Student: The target is the HTH marR-type domain-containing protein from Acidihalobacter aeolianus: MRLTPRQIRALSMLGKNPVSRATLDEHAGCSNSPALIAGLRRMGLALPCTMVPCRDRDGRKTHYGLYRATGDDRRKIAELLGDSE

The starting nanobody, numbered sequentially along its chain, is: QVQLQESGGGLVQAGGSLRLSCAVSGITVSRAVMYWYRQAPGKQRELVAIIFRSGSTKYADSAKGRFTISRDNTKNTVYLQMDNLKPEDTAVYYCNAIRRVTQYWGQGTQVTVSS

Structure prediction before any mutation:
């Protein structure tokens, strides 16, 4: 049985870039990103989530959450996807 | 066909040891990410240990220092050495492989740890 399409899309995105929760919800095909990430962590990935503070052009304080693959995570993602073969 | 066959489960007293084996056919264990999971009655299945293609390993907090995952590439077999077993380790243990986005599961082997 294959990994789910959501899992494959999430792994592919995380292997390339940090990914916001909103991006995961949109491209993973549901609003259930916490469950998706928990499943990926059960596969051995760390996927830390950080709140990144920022200001918009108007000076308003804001922040957003990002899931980021560590360097070790990126190597493990390549193994799961088979990219090194 | 790919097959994963666990063996080595059984009844053991607390403090004892067991070695689980997962004999694999149809895929090469050194080219897959290999996992051990367990599931106790009424609980969700949980990760126990991983061995990656590189040979690096990862363990759940409950297994660290007591359990060791390893593989024997000539026998195409993955092992879980379980030492200092506790009643909380009682569960069905499953072998799992992921290769090229395809995953394979064994049937499981029962481990029962009596006090």
């Amino acid at each position: 049985m294959r990994l789910t399409p959501r899992q494959i899309r999430a792994l592919s995105m995380l292997g390339k870039n940090p990914v916001s929760r909103a991006t995961l919800d949109e491209h993973a095909g549901c609003s259930n990103s916490p469950a998706l990430i928990a499943g990926l962590r059960r596969m051995g990935l760390a996927l830390p989530c950080t709140m990144v503070p920022c200001r918009d052009r108007d000076g308003r304080k804001t922040h957003y959450g990002l899931y980021r693959a560590t360097g070790d995570d990126r190597r493990k993602i390549a193994e799961l996807l088979g990219d090194s073969e | 066909q790919v097959q994963l066959q666990e063996s080595g489960g059984g009844l053991v007293q607390a403090g004892g040891s067991l070695r689980l084996s997962c004999a694999v056919s149809g895929i090469t264990v050194s080219r897959a990410v290999m996992y051990w999971y367990r599931q106790a009655p009424g609980k969700q299945r949980e990760l126990v240990a991983i061995i990656f293609r590189s040979g690096s390993t990862k363990y759940a907090d409950s297994a660290k220092g007591r359990f060791t995952i390893s593989r024997d590439n000539t026998k195409n077999t993955v092992y879980l050495q379980m030492d200092n077993l506790k009643p909380e380790d009682t569960a069905v243990y499953y072998c799992n492989a992921i290769r090229r986005v395809t995953q394979y599961w064994g049937q499981g082997t029962q481990v029962t740890v009596s006090s």

Tutor: All structures and binding verdicts here are computed predictions, with no experiment behind them.

Student: The first candidate is Y35F, in the binder's CDR1. The start has no reliable pose, so Y35 has no assignable contacts. What is this likely to do to binding?

Tutor: Likely diminish it. Removing the hydroxyl leaves the pose unresolved, so contacts offer no explanation. The start remains the current lead.

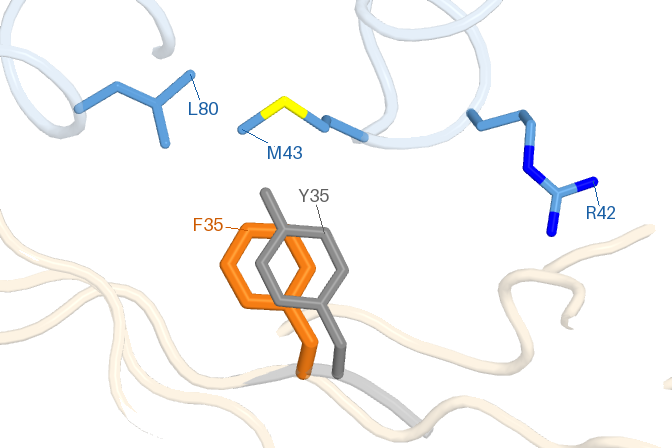
Y35F near target R42, M43 and L80, with the old side chain gray, the new one orange and target residues blue. In every panel, a dashed line is a polar contact in that particular model; the discussion ignores those that don't recur across predictions.

Student: Y35W/S54A/V101Y changes one unplaced residue in each CDR. How well does this binder bind?

Tutor: Probably less well than before. There is still no dependable pose, and no single mutation can be blamed. All three are dropped.

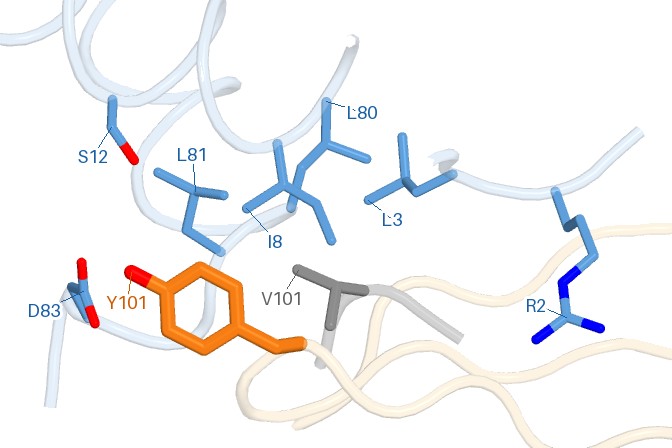
V101Y near target L3, I8, L80 and L81.

Student: K58V removes a positive charge from CDR2, again with no known contacts. What's your verdict?

Tutor: Neutral; predicted binding is about flat. The pose stays uncertain, and K58 is kept.

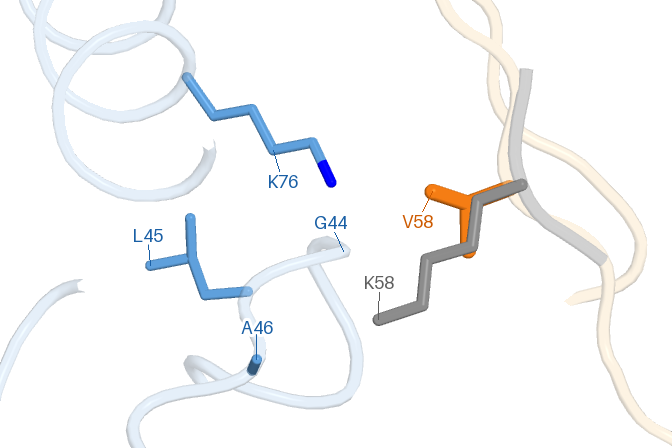
K58V near target G44, L45, A46 and K76.

Student: R53, also in CDR2, has no defined partner either. Tighter or looser binding after R53V?

Tutor: Tighter, by prediction, and a credible pose appears. V53 rests against target E79 and hydrogen-bonds to it through its own backbone. A compact side chain may let the loop settle where the long arginine could not. This becomes the current lead.

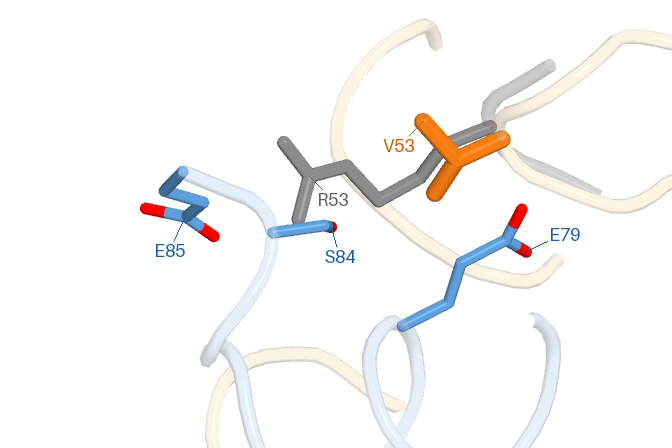
R53V near target E79, S84 and E85.

Student: Next is S56Q/T102V/Q103L. S56 in CDR2 has no stable contact. In CDR3, T102 grazes target M1 and R2, and Q103 pairs backbones with M1. Does the binder attach better?

Tutor: Yes, it is predicted to. L103 keeps the backbone bond and adds packing against target R2 and L3. V102 still only grazes its neighbours, Q56 brushes target D72 and K76, and binder R100 loses a salt bridge to E85. Leucine's nonpolar contact is a plausible cause, though it isn't isolated. All three are carried forward.

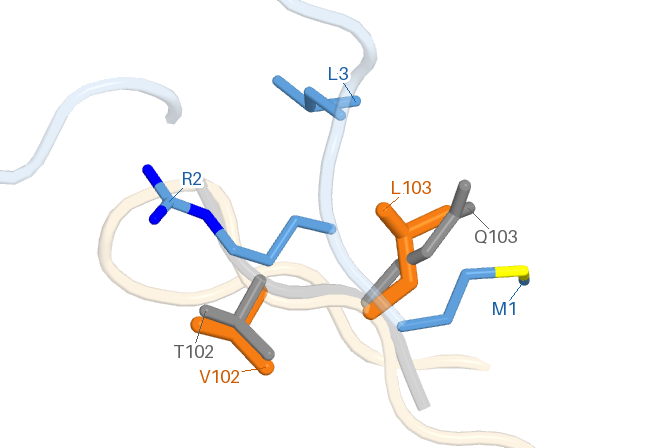
Q103L and T102V beside target M1, R2 and L3.

Student: Binder Y35 now lies against target M43 and hydrogen-bonds to its backbone. Does the Y35E variant bind less well than the current lead?

Tutor: Yes, far less well in the prediction, and no trustworthy pose remains. Placing a negative charge against nonpolar methionine is probably costly. Y35 stays.

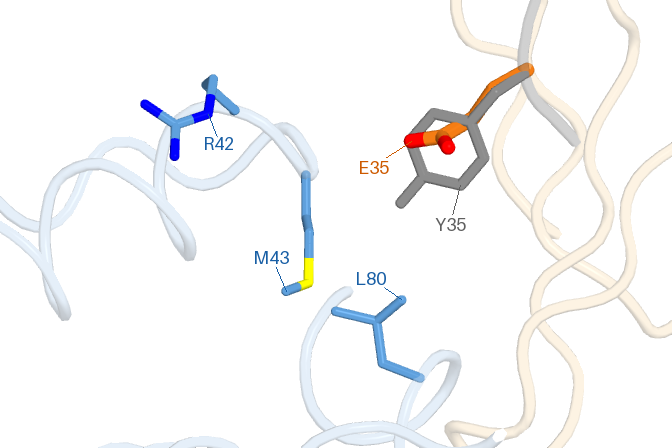
Y35E laid onto the earlier design's pose, near target R42, M43 and L80.

Student: Binder V101 makes backbone bonds with target L3 and L80 and nestles against L3, I8 and L81. What is V101Y likely to do to binding?

Tutor: Likely diminish it greatly. The model can no longer place the binder with confidence. Valine seems to fit a snug hydrophobic site, where a tyrosine ring could push the paired backbones apart. V101 is retained.

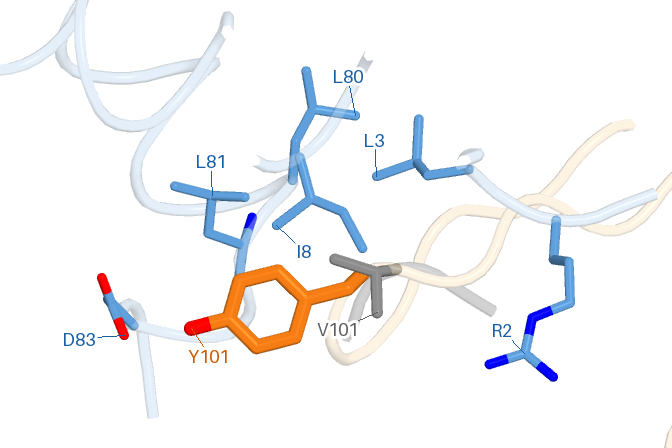
V101Y among target L3, I8, L80 and L81.

Student: Binder Q56 only brushes target D72 and K76. After Q56F, how well does it bind?

Tutor: Probably much less well. Yet F56 packs against K76, binder F52 reaches E79, and binder Y37 and K58 gain hydrogen bonds to the target backbone at R42 and G44. These contacts don't explain the drop, although a polar residue may suit the charged surroundings better. Q56 stays.

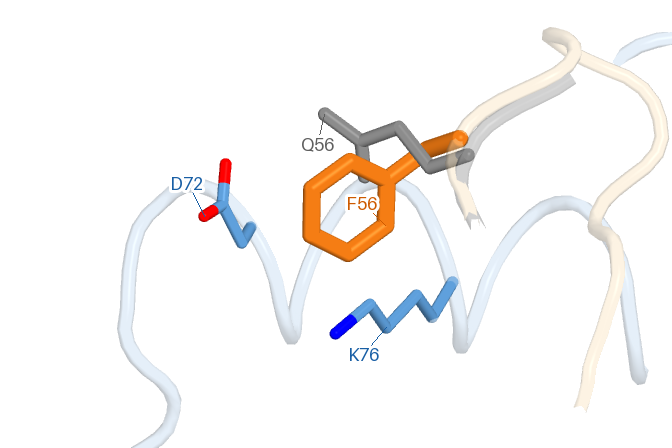
Q56F beside target D72 and K76.

Student: In CDR2, F52 rests on target G44 and K76, and the backbone of S54 bonds to E79. What verdict would you give F52W/S54F?

Tutor: Favourable; predicted binding goes up. W52 keeps both contacts and extends to E79 and L80. F54 preserves the backbone bond and lies against target R75 and K76, while Q56 gains a hydrogen bond to K76. The rings probably cover more of this helix, including the nonpolar stems of its charged side chains. The pair joins the current lead.

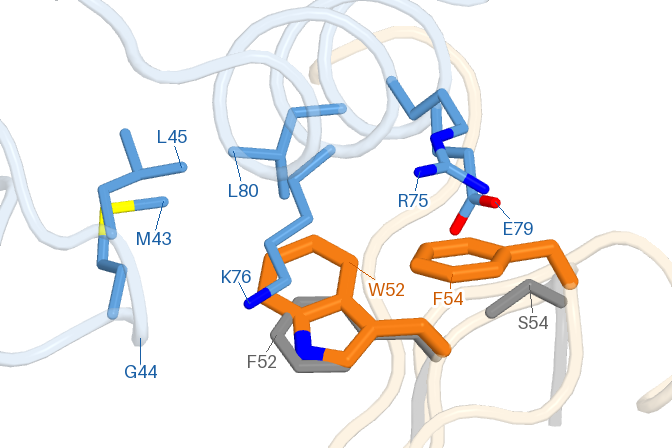
F52W and S54F near target G44, R75, K76, E79 and L80.

Student: Y35 still packs and hydrogen-bonds at target M43, and I50 in CDR2 lightly touches M43 and G44. Tighter or looser after Y35W/I50V?

Tutor: Looser, the model suggests. W35 keeps tyrosine's contacts and reaches target L80, but binder V33 loses L80, and V50 brushes only M43. The bigger ring may displace a neighbour, or the shorter valine may leave a gap. Neither is kept.

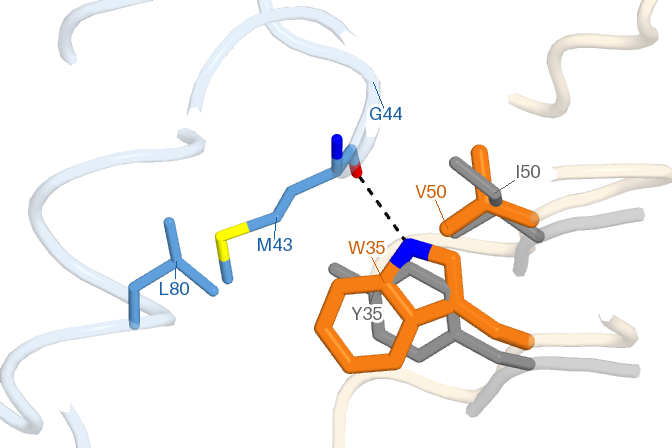
Y35W and I50V near target M43, G44 and L80.

Student: Now V53A/R100L/V101L. V53 packs and bonds at target E79, R100 again has its salt bridge to E85, and V101 sits among L3, I8 and L81, with backbone bonds to L3 and L80. Does it attach better?

Tutor: No, it is expected to attach far less well. A53 keeps only its backbone bond, and L100 gives up the salt bridge, merely skimming target R2 and G82. L101 loses the L80 bond and the L3 packing. Binder V33 also leaves E79 and L80, and L103 stops packing against M1. The losses may add up, but their shares are unknown. The current lead stands.

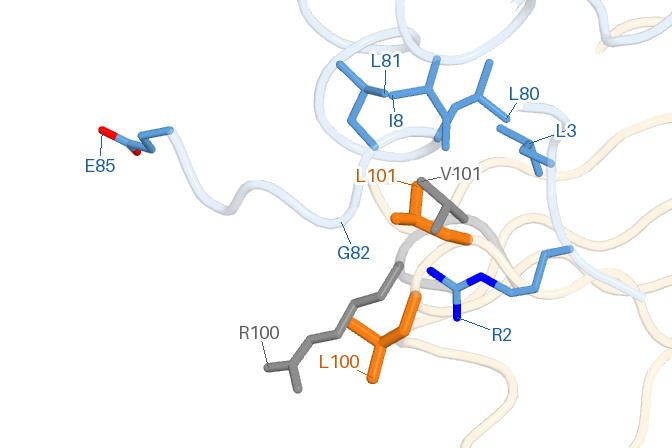
V101L and R100L near target L3, I8, L80, L81 and E85.

Student: Binder W52 spans target G44, K76, E79 and L80. Does the W52F variant bind less well than the current lead?

Tutor: Yes, the predicted loss is large, and the pose becomes unreliable. Phenylalanine was tolerated earlier alongside S54, but with F54 present the broader indole seems necessary. W52 stays.

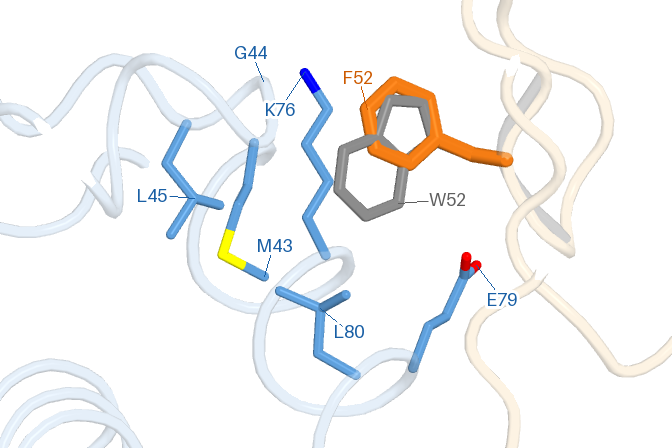
W52F laid onto the earlier design's pose, near target G44, K76, E79 and L80.

Student: W52M/V53N/R99K changes that same tryptophan, the valine against target E79, and a CDR3 arginine salt-bridged to E85. What is it likely to do to binding?

Tutor: Likely diminish it sharply, with no convincing pose left. Given W52F, losing the indole could be enough, so this says little about N53 or K99. None is adopted.

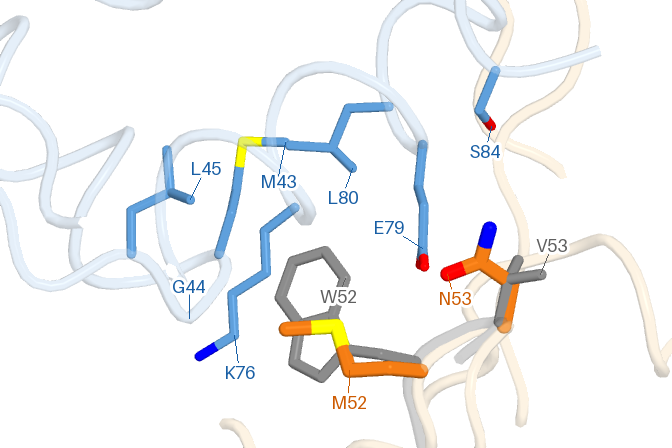
W52M and V53N laid onto the earlier design's pose, near target K76, E79 and L80.

Student: Y35 holds target M43, R100 pairs with E85, and V102 skims M1 and R2. After Y35G/R100T/V102Y, how well does this binder bind?

Tutor: Probably less well than before. G35 has no lasting contact, T100 packs against target G82 in place of the salt bridge, and Y102 leans on R2. Binder K58 gains packing on G44, but W52 loses it, and V33 loses L80. A cavity at 35 and the missing charge pair may both contribute. The current lead is unchanged.

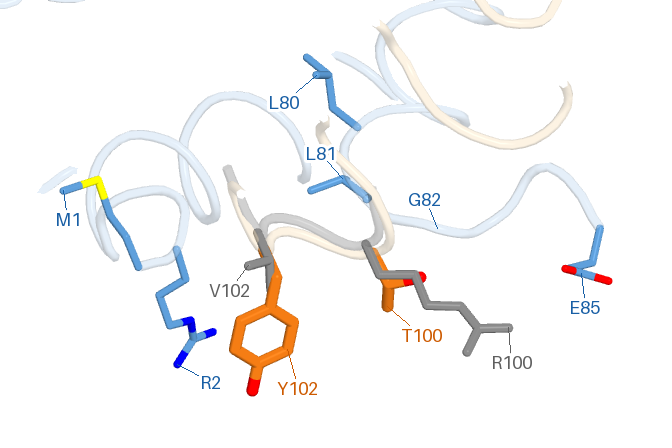
R100T and V102Y near target R2, G82 and E85.

Student: V102T/L103Q restores two starting residues. V102 is barely in contact, while L103 pairs backbones with target M1 and packs along M1, R2 and L3. Your verdict?

Tutor: Unfavourable; computed binding goes down. T102 touches as lightly as valine did, and Q103 retains the backbone bond but none of the packing. That points to leucine's side chain, though the two changed together. V102 and L103 remain.

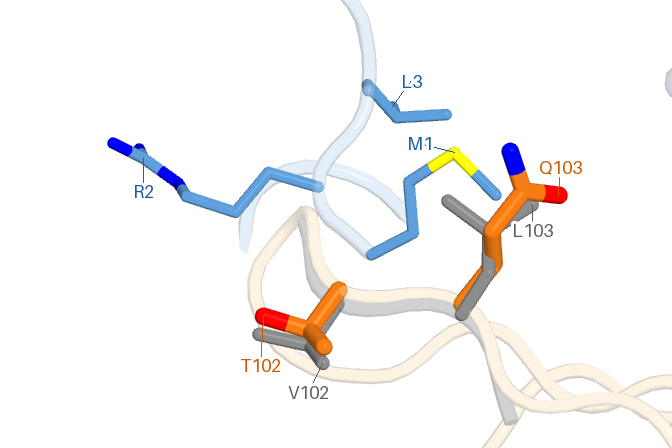
L103Q and V102T beside target M1, R2 and L3.

Student: R31 in CDR1 just reaches target E85. Tighter or looser after R31K?

Tutor: Neither, really, in the prediction. K31 makes the same faint contact, and binder R100 adds some packing against E85. Either flexible, positive side chain seems acceptable at this edge. R31 is kept.

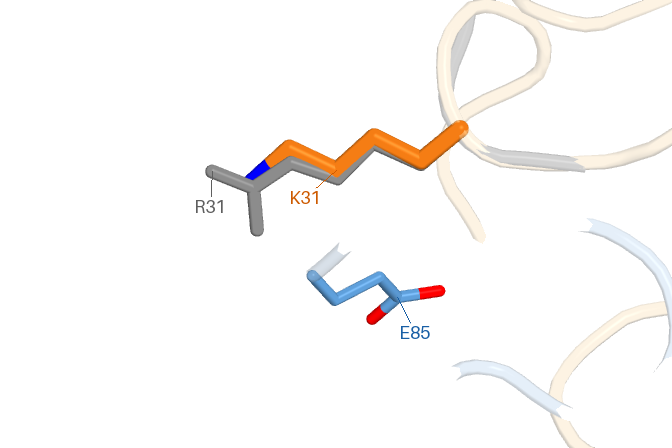
R31K beside target E85.

Student: Y35V replaces the tyrosine that packs against target M43 and bonds to its backbone. Does the binder attach better?

Tutor: Yes, it is predicted to attach better, even though V35 has no steady target contact. Binder L47 and I50 now pack against M43, and W52 hydrogen-bonds to its backbone, while the V33 contact with L80 and the W52 contact with G44 disappear. Valine may make room for these neighbours to close in, without glutamate's charge or the gap left by glycine. This becomes the current lead.

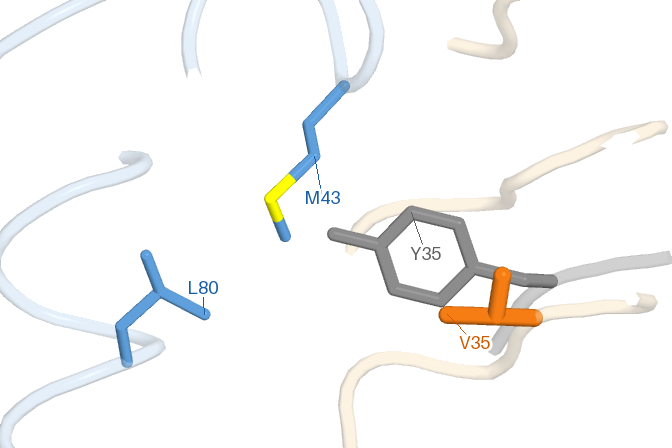
Y35V near target M43 and L80.

Student: R31 still only grazes target E85. Does the R31W variant bind less well than the current lead?

Tutor: Yes, far less well by prediction, and the pose is no longer dependable. So faint a contact doesn't explain that. Since lysine was tolerated, tryptophan's bulk or its lack of charge near acidic residues may be responsible. R31 stays.

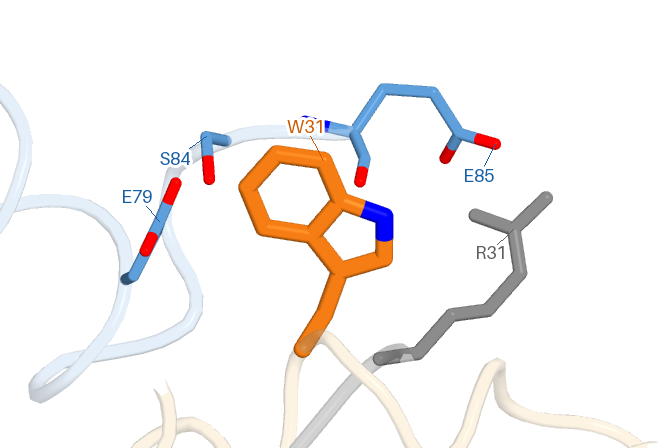
R31W near target E79, S84 and E85.

Student: Which design is best overall?

Tutor: The one carrying Y35V/F52W/R53V/S54F/S56Q/T102V/Q103L, which has a confidently modelled interface and is predicted to bind far better than the start: QVQLQESGGGLVQAGGSLRLSCAVSGITVSRAVMVWYRQAPGKQRELVAIIWVFGQTKYADSAKGRFTISRDNTKNTVYLQMDNLKPEDTAVYYCNAIRRVVLYWGQGTQVTVSS

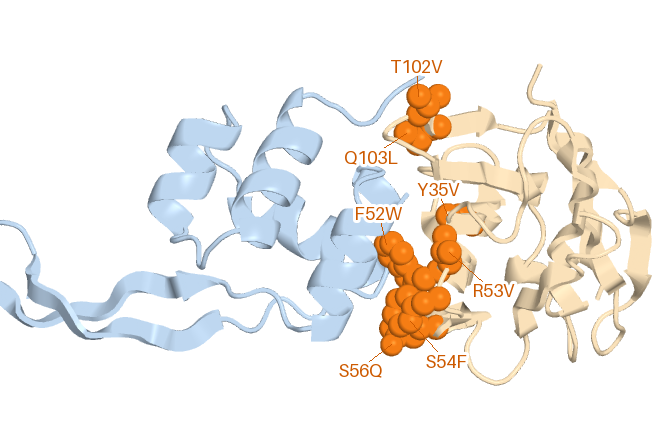
The final complex, with the target pale blue, the binder pale orange and side chains that differ from the start shown as orange spheres.

Student: What does this target want from a binder?

Tutor: The predictions favour a CDR2 that covers the target helix from D72 to L80. That means tryptophan at binder position 52, reaching across to M43 and L45, and compact valine at 53 against E79. Phenylalanine suits 54, though it was never tested alone, and polar Q56 hydrogen-bonds to D72 and K76.

In CDR3, they favour V101 tucked among target L3, I8 and L81, with backbone bonds to L3 and L80, and nonpolar L103 along M1 to L3. Binder R99 and R100 supply salt bridges to E85. A small hydrophobic residue at 35 appears to let binder L47, I50 and W52 gather around target M43.

They argue against glutamate at 35, a smaller ring at 52 alongside F54, and the aromatic replacements tried at 31, 56 and 101. Added bulk seems to pay only where the surface has room for it, and extra contacts alone do not ensure better predicted binding.